User: How does a binder cover a patch of greasy helical side chains while also satisfying the charges and exposed loop backbone beside it? That is the problem at this site on a DUF480 domain-containing protein from Enterobacteriaceae, and the binder is a nanobody.

Target: MNQRSLTPLEARVLAVLVEKESTVPDSYPLSANALTAGCNQKTARDPVMDVSEAEVLAAVEELKALH

Starting nanobody: QVQLQESGGGLVQAGGSLRLSCAASGSTSGIYAMGWYRQAPGKEREFVAGISSLGSTDYADSVKGRFTISRDNAKNTVYLQMNSLKPEDTAVYYCAVIKTIGLGMGSYREEHMDYWGQGTQVTVSS

Predicted complex (target, then binder):
């Protein structure tokens, strides 16, 4: 359907959700705070990010629009 | 533990207007989106309108141009202004919220709502 490249943050958000659904299902789905912490994780992330909760939620909105 | 209280329902003549309110209380930090659903007798519950914490709105086709959703973040309250009401709008209207984000939550699907209100009756007489 709509096919644009994801921004780096949008890709990180999806990756964190996939990871957490599989690895910690009892804590999934995630609060906005937990999702932001996952995006900013210092380990197992390349690049390491330092994004705000507002930026993460904006990325979630864009991902919802892409379906 | 979020509690949702709808108000503003009632009886109105066709062509009239109502404004519904839904106040969220309890653990309200982190509410991502709030929305309205309705269920008419003998029908499945259907999405009406939703609004995100960033102000993005979405509407069912049957209400576009007649209904307006808005929110007051300071009060954790969402409003549904319903204009040009029709008998087909007769239903119980439910408020719902999303607090969690997961894969597949890209729409206002009923199964993605984390908390629901008890509902308020709207009756539109011909």
């Amino acid at each position: 359907m709509n096919q644009r490249s994801l921004t780096p943050l949008e890709a990180r958000v999806l990756a964190v959700l996939v990871e957490k659904e599989s690895t910690v299902p009892d804590s999934y789905p995630l609060s906005a705070n937990a999702l932001t912490a996952g995006c900013n994780q210092k380990t197992a992330r390349d690049p390491v990010m330092d994004v705000s909760e507002a930026e993460v939620l904006a990325a979630v909105e864009e991902l919802k629009a892409l379906h | 533990q979020v509690q949702l209280q709808e108000s503003g329902g009632g009886l109105v003549q066709a062509g009239g207007s109502l404004r519904l309110s839904c106040a969220a209380s309890g653990s309200t930090s982190g509410i991502y989106a709030m929305g309205w659903y309705r269920q008419a007798p003998g029908k499945e519950r259907e999405f009406v309108a939703g609004i995100s914490s960033l102000g993005s709105t979405d509407y069912a086709d049957s209400v576009k141009g007649r209904f307006t959703i808005s929110r007051d973040n300071a009060k954790n309250t969402v409003y549904l202004q319903m204009n040009s009401l029709k008998p087909e709008d007769t239903a119980v209207y439910y408020c719902a919220v999303i607090k969690t984000i997961g894969l597949g939550m890209g729409s206002y699907r009923e199964e993605h709502m984390d908390y629901w209100g008890q509902g308020t009756q709207v009756t539109v007489s011909s």

Model: All structures and effects here come from computation, not measurement. Numbering is sequential along each chain, with no antibody scheme. Mutations are always in the nanobody, and each mutant is compared with the parent, the best design so far.

User: What comes of Y32I with T100Q? Tyr32 in CDR1 lies against target Leu57, Val60 and Glu61, hydrogen-bonding to the last, while Thr100 in CDR3 rests on target Pro29 and Leu30.

Model: The mutant underperforms badly in silico, with no reliable placement on the target. Losing the hydroxyl or lengthening residue 100 could be responsible.

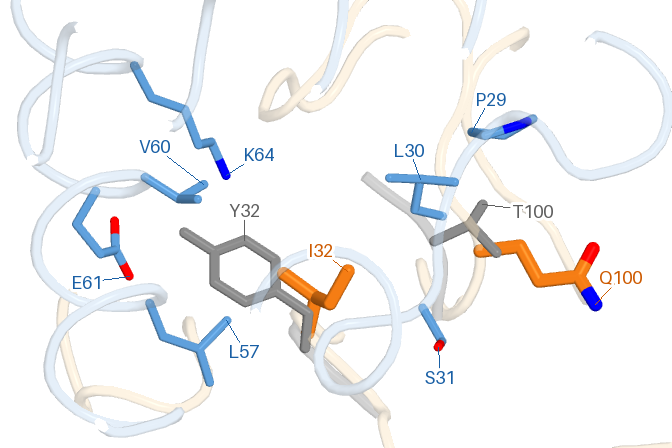
Y32I and T100Q overlaid on the parent's pose near target Pro29, Leu30 and Glu61, with old side chains gray, new ones orange and target residues blue. Each close-up shows one of several predicted models, with close polar atoms joined by dashes; the text follows the consensus of the predictions, so the two can differ.

User: And M105F? Met105 in CDR3 contacts only target Val60.

Model: It outperforms by a wide margin in silico and becomes the parent. Phe105 reaches target Leu14, Leu17, Leu63, Lys64 and His67, although nanobody Ile101 loses contact with target Ala32. The broad, rigid ring probably covers a leucine-rich surface that methionine leaves unused.

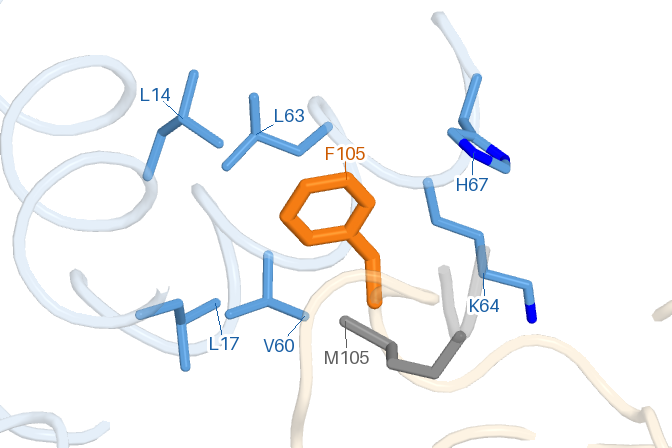
M105F with target Leu14, Leu17, Leu63, Lys64 and His67.

User: What about S53G with I101Y? Ser53 in CDR2 grazes target Leu57. Ile101 sits against target Leu35 and Val60 and forms a backbone-to-backbone hydrogen bond with target Leu30.

Model: This pair underperforms severely in silico, and its pose is uncertain. Tyrosine may be too bulky for a position held so close to the target backbone, though glycine could also loosen CDR2.

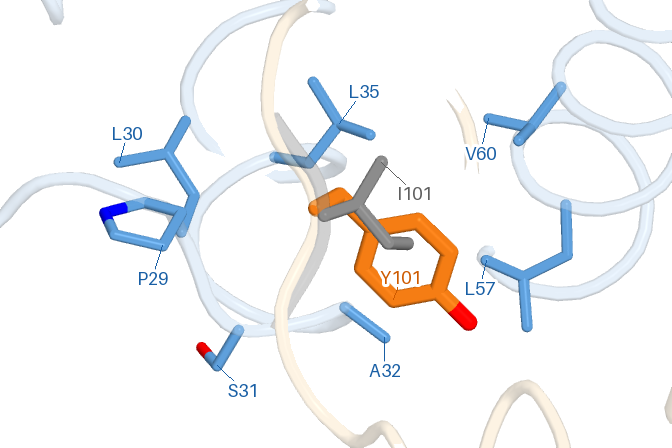
I101Y with target Leu30, Leu35 and Val60.

User: How do S52R and T100S fare? Ser52 hydrogen-bonds to target Glu61, and Thr100 touches target Pro29 and Leu30.

Model: In silico, they underperform heavily. Arg52 lies against target Glu61 and Lys64 without the hydrogen bond, bringing two positive charges together, and Ser100 keeps only target Pro29. Ile101 regains target Ala32, while Phe105 loses target Leu14. Repulsion and thinner packing are both plausible causes.

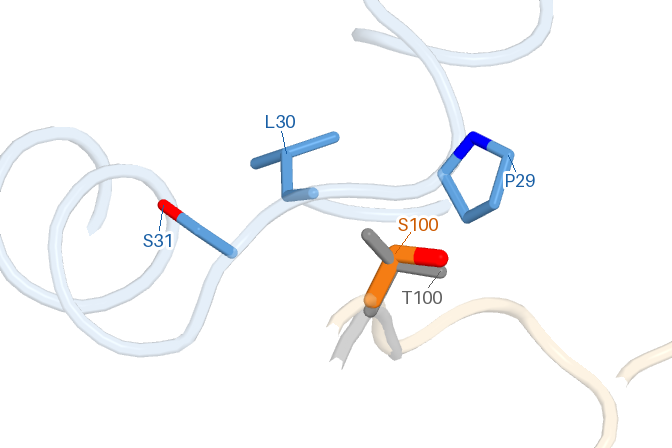
T100S beside target Pro29, Leu30 and Ser31.

User: Take Y32N with F105D. Tyr32 now contacts target Val60 and Glu61, and Phe105 covers the target's leucine patch.

Model: The mutant underperforms drastically in silico and has no dependable pose. Aspartate would be costly to bury among leucines, where nothing replaces its water, though asparagine may contribute too.

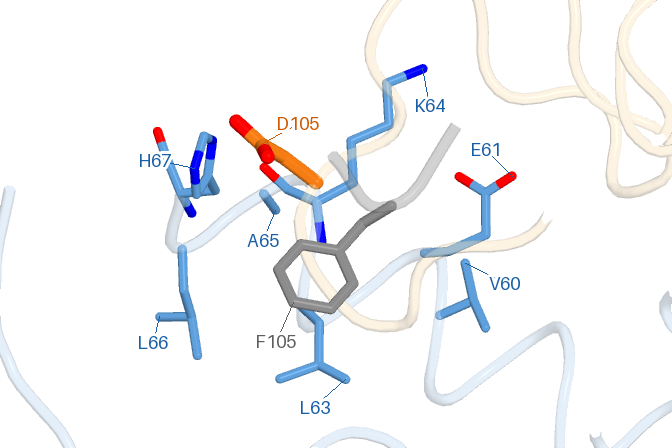
F105D overlaid on the parent's pose near target Leu63, Lys64 and His67.

User: And G102L with F105E? Gly102 brushes target Leu17, Tyr28 and Pro29, while Phe105 lies on the leucine patch.

Model: Here the mutant underperforms sharply in silico, with no trustworthy arrangement of the two chains. Glutamate presumably suits the patch poorly, and leucine may not fit where glycine passes close to the target.

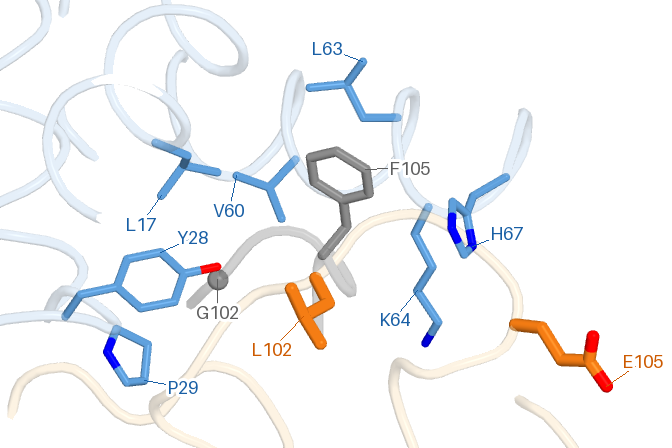
G102L and F105E overlaid on the parent's pose near target Leu17, Tyr28, Pro29 and Leu63.

User: What does L103V do? Leu103 nestles against target Leu17 and Val18, and its backbone hydrogen-bonds to target Tyr28.

Model: That single mutation underperforms greatly in silico, leaving the placement unresolved. Valine is still hydrophobic, so shape is the likely issue: it is shorter and branches next to the backbone, which could spoil both the packing and the hydrogen bond.

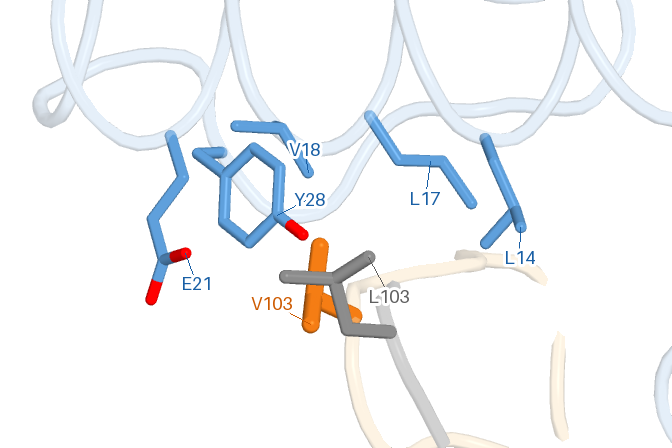
L103V with target Leu17, Val18 and Tyr28.

User: Consider Y32K with S107R. Tyr32 hydrogen-bonds to target Glu61 and touches target Val60, while Ser107 skims target Lys64.

Model: Together they underperform by a long way in silico, and no clear pose emerges. Arginine might repel target Lys64, or lysine might sit poorly beside target Val60.

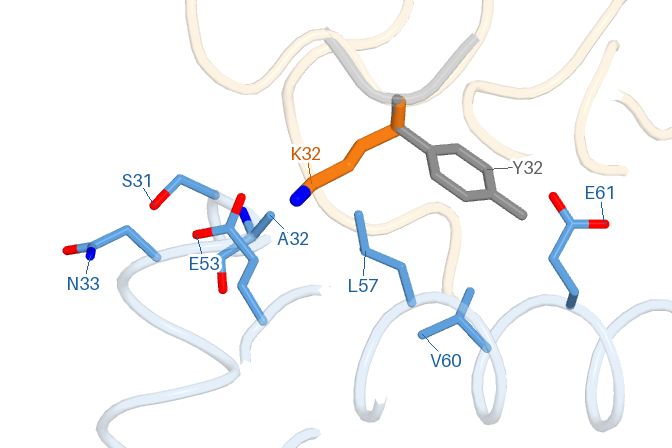
Y32K overlaid on the parent's pose near target Leu57, Val60 and Glu61.

User: What about D58E with I98L? Asp58 in CDR2 forms a salt bridge with target Lys64, and Ile98 has no lasting target contact.

Model: The pair outperforms in silico, and both mutations pass into the new parent. Glu58 keeps the bridge, and Leu98 stays off the target. Ile101 regains target Ala32, while Tyr32 loses target Val60. The longer acid may reach the lysine more comfortably, or Leu98 may adjust CDR3; neither is tested alone.

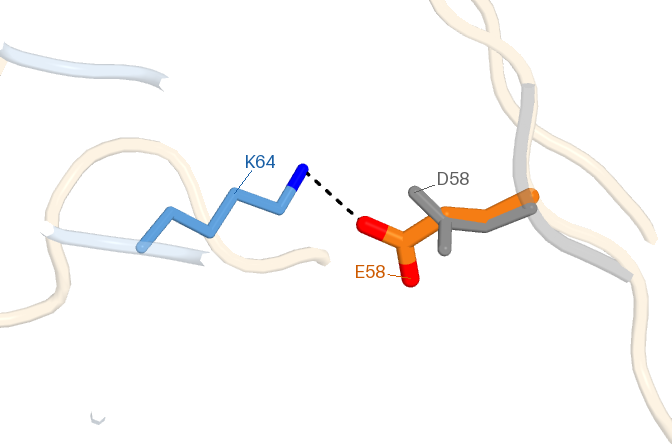
D58E with target Lys64.

User: And E110P? Glu110 in CDR3 makes no persistent contact with the target.

Model: It roughly matches the parent in silico and is not kept. Pro110 also stays clear of the target, and the loop apparently tolerates its restricted backbone.

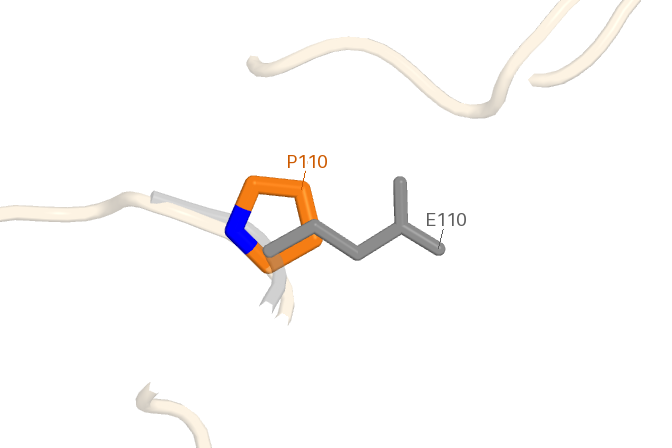
E110P, with no target residue near enough to be drawn.

User: Suppose Y32I accompanies E110P. In this parent, Tyr32 touches target Leu57 and hydrogen-bonds to target Glu61, while Glu110 has no steady partner.

Model: This combination outperforms in silico and becomes the parent. Ile32 only grazes target Ala32 and Leu57, Pro110 remains out of contact, and Ile101 trades target Ala32 for Leu17. Since proline alone is neutral, Y32I probably helps, at least in its company, perhaps by letting CDR3 settle differently. The tyrosine's hydrogen bond is dispensable here, so the earlier Y32I loss may reflect T100Q or the different parent.

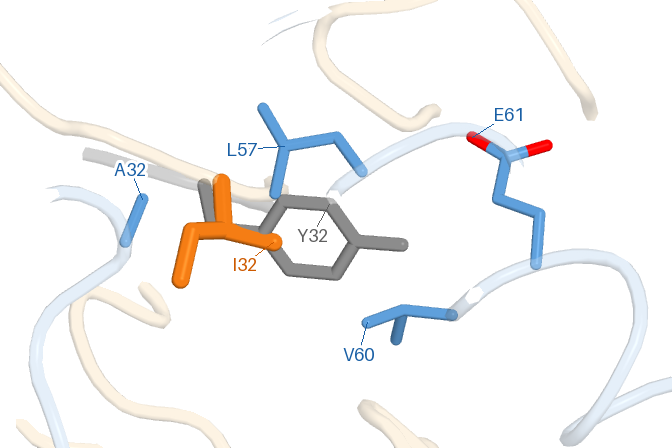
Y32I with target Ala32, Leu57, Val60 and Glu61.

User: How does I101P fare? Ile101 contacts target Leu17, Leu35 and Val60, and pairs its backbone with target Leu30.

Model: It underperforms steeply in silico, with no credible pose. Proline lacks an amide hydrogen and constrains the chain, so it probably disrupts the backbone pairing while filling less of the hydrophobic space.

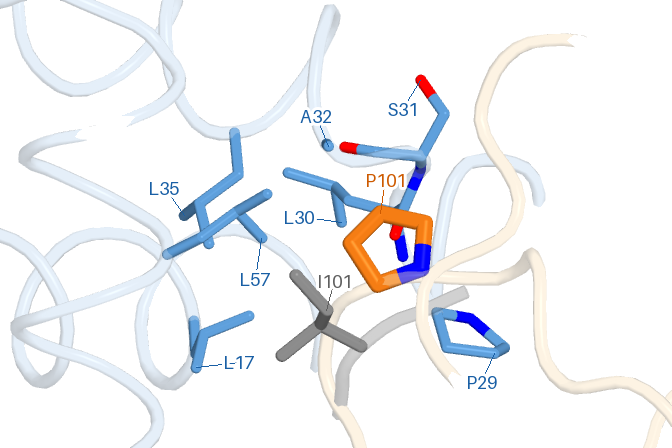
I101P overlaid on the parent's pose near target Leu17, Leu30 and Leu35.

User: What of L103F with F105A? Leu103 lies on target Leu17 and Val18, and Phe105 spans target Leu14, Leu17, Leu63, Lys64 and His67.

Model: In silico this mutant underperforms massively, and its position on the target is doubtful. Alanine would leave most of the leucine patch uncovered, and the ring at 103 may add strain.

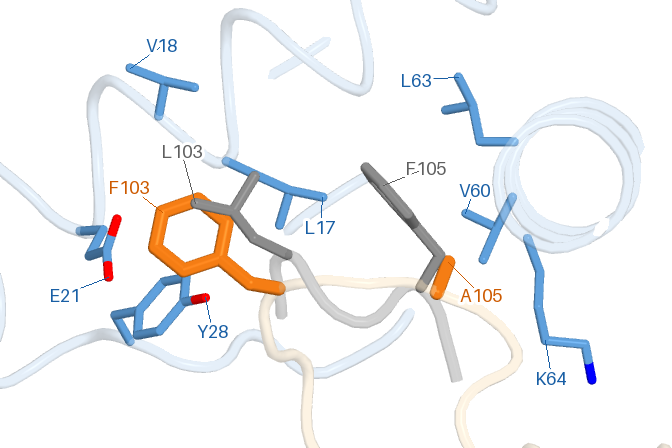
L103F and F105A overlaid on the parent's pose near target Leu17, Val18 and Leu63.

User: And S107E? Ser107 makes only glancing contact with target Lys64.

Model: It comes out about level in silico, so the parent stands. Glu107 brushes target Lys64 and His67 without a salt bridge, and Leu103 adds contact with target Glu21. A charge at this edge probably stays too solvated to matter.

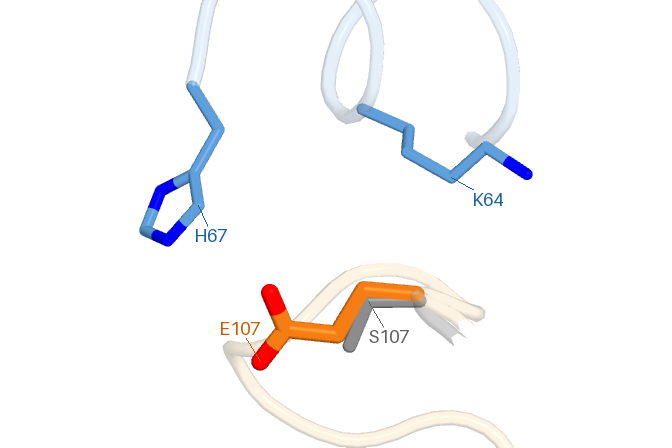
S107E with target Lys64 and His67.

User: What happens with S56G and S107Q? Ser56 in CDR2 lightly touches target Glu61, as Ser107 does target Lys64.

Model: The mutant underperforms enormously in silico and lacks a settled pose. Such light contacts don't explain that. Because the similarly sized glutamate is tolerated at 107, suspicion leans toward glycine loosening CDR2, but it is not isolated.

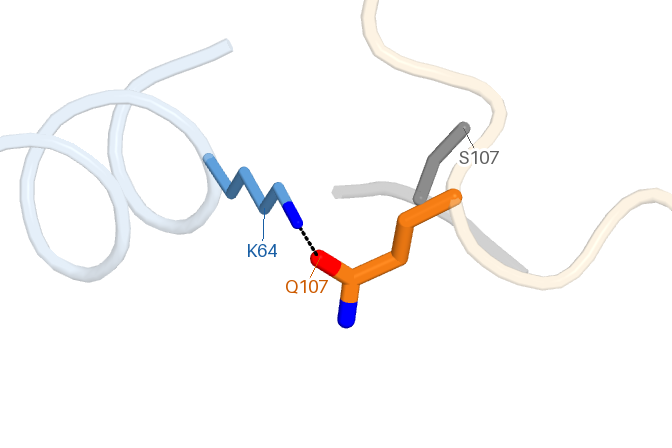
S107Q with target Lys64.

User: Take I32V with F105L. Ile32 skims target Ala32 and Leu57, and Phe105 covers the leucine patch.

Model: The result is essentially a tie in silico, and neither is kept. Val32 has no steady contact, while Leu105 retains target Leu14, Leu63 and Lys64. Nanobody Gly106 gains a backbone hydrogen bond to target Lys64, and Ile101 loses target Leu17. A large aliphatic side chain seems able to replace the ring, perhaps helped by that new bond.

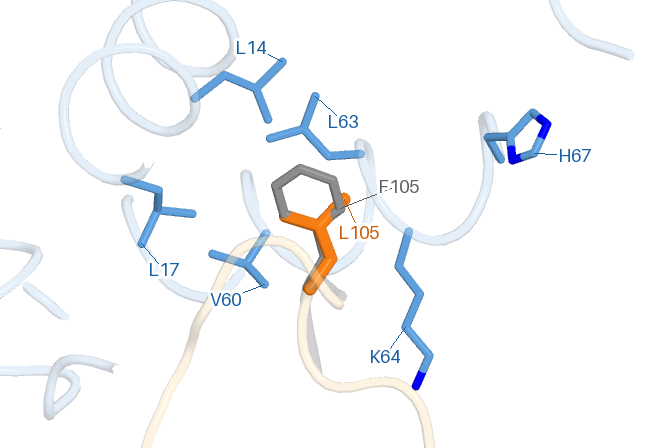
F105L with target Leu14, Leu17, Leu63 and Lys64.

User: What about L103F alone? Leu103 contacts target Leu17 and Val18, with its backbone bonded to target Tyr28.

Model: It underperforms in silico, though less than with F105A, which implicates alanine in that larger loss. Phe103 keeps these interactions and adds packing against target Glu21 and Tyr28, but Ile101 loses target Leu17. The ring may crowd its neighbor, so more contacts need not mean a better fit.

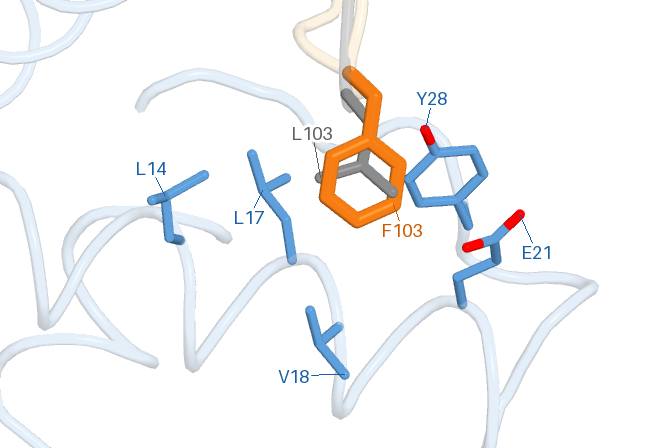
L103F with target Leu17, Val18, Glu21 and Tyr28.

User: And E58Y? Glu58 holds the salt bridge to target Lys64.

Model: By a large margin, it underperforms in silico. Tyr58 leans on target Lys64 and hydrogen-bonds to target Glu61, but these apparently cannot replace the charge pairing that both aspartate and glutamate provide.

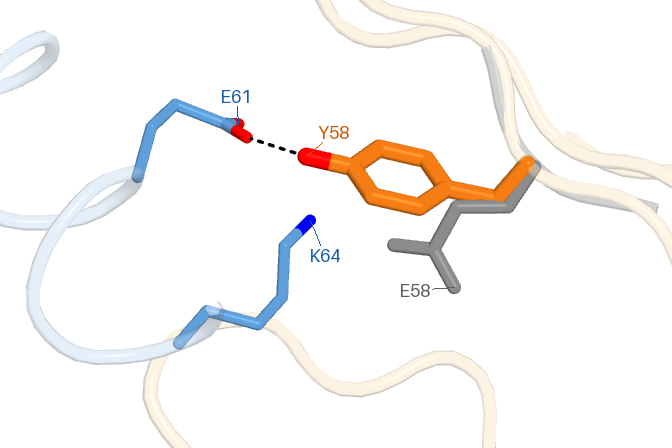
E58Y with target Glu61 and Lys64.

User: How does S53I do? Ser53 just reaches target Leu57.

Model: It underperforms substantially in silico. Ile53 touches that leucine just as lightly, so the contacts offer no explanation. A bulky, branched residue may disturb the CDR2 turn.

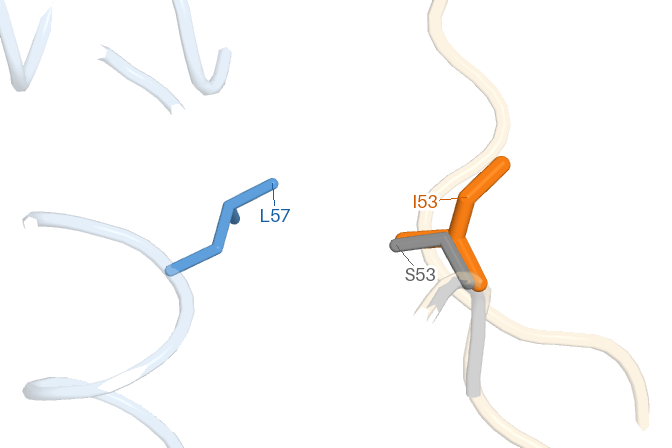
S53I with target Leu57.

User: Which design is best overall?

Model: The one carrying Y32I, D58E, I98L, M105F and E110P. It far outperforms the start in silico, with a confidently predicted interface.

Final nanobody: QVQLQESGGGLVQAGGSLRLSCAASGSTSGIIAMGWYRQAPGKEREFVAGISSLGSTEYADSVKGRFTISRDNAKNTVYLQMNSLKPEDTAVYYCAVLKTIGLGFGSYRPEHMDYWGQGTQVTVSS

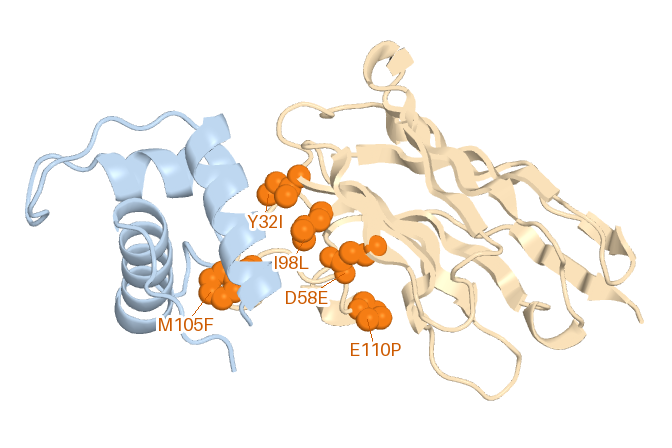
The final complex, with the target pale blue, the nanobody pale orange and side chains that differ from the start as orange spheres.

User: What does this target want from a binder?

Model: The predictions favor a hydrophobic CDR3 of closely matched shape. Ile101 packs against target Leu17, Leu35 and Val60, and Leu103 against target Leu17 and Val18, while their backbones hydrogen-bond to target Leu30 and Tyr28. Position 105 suits a large hydrophobe, phenylalanine or apparently leucine, over target Leu14 and Leu63. Thr100 rests on target Pro29 and Leu30.

In CDR2, they favor an acid at 58 for target Lys64, and retain Ser52 bonded to target Glu61 and Leu54 against target Leu57, Ala58 and Glu61. Nanobody positions 32, 107 and 110 accept some changes, depending on the accompanying mutations.

They disfavor proline at 101, valine or phenylalanine at 103, isoleucine at 53 and tyrosine at 58. On the weaker evidence of paired mutations, they also argue against tiny or acidic residues at 105, added bulk at 100 to 102, new glycines in CDR2 and positive charge near target Lys64.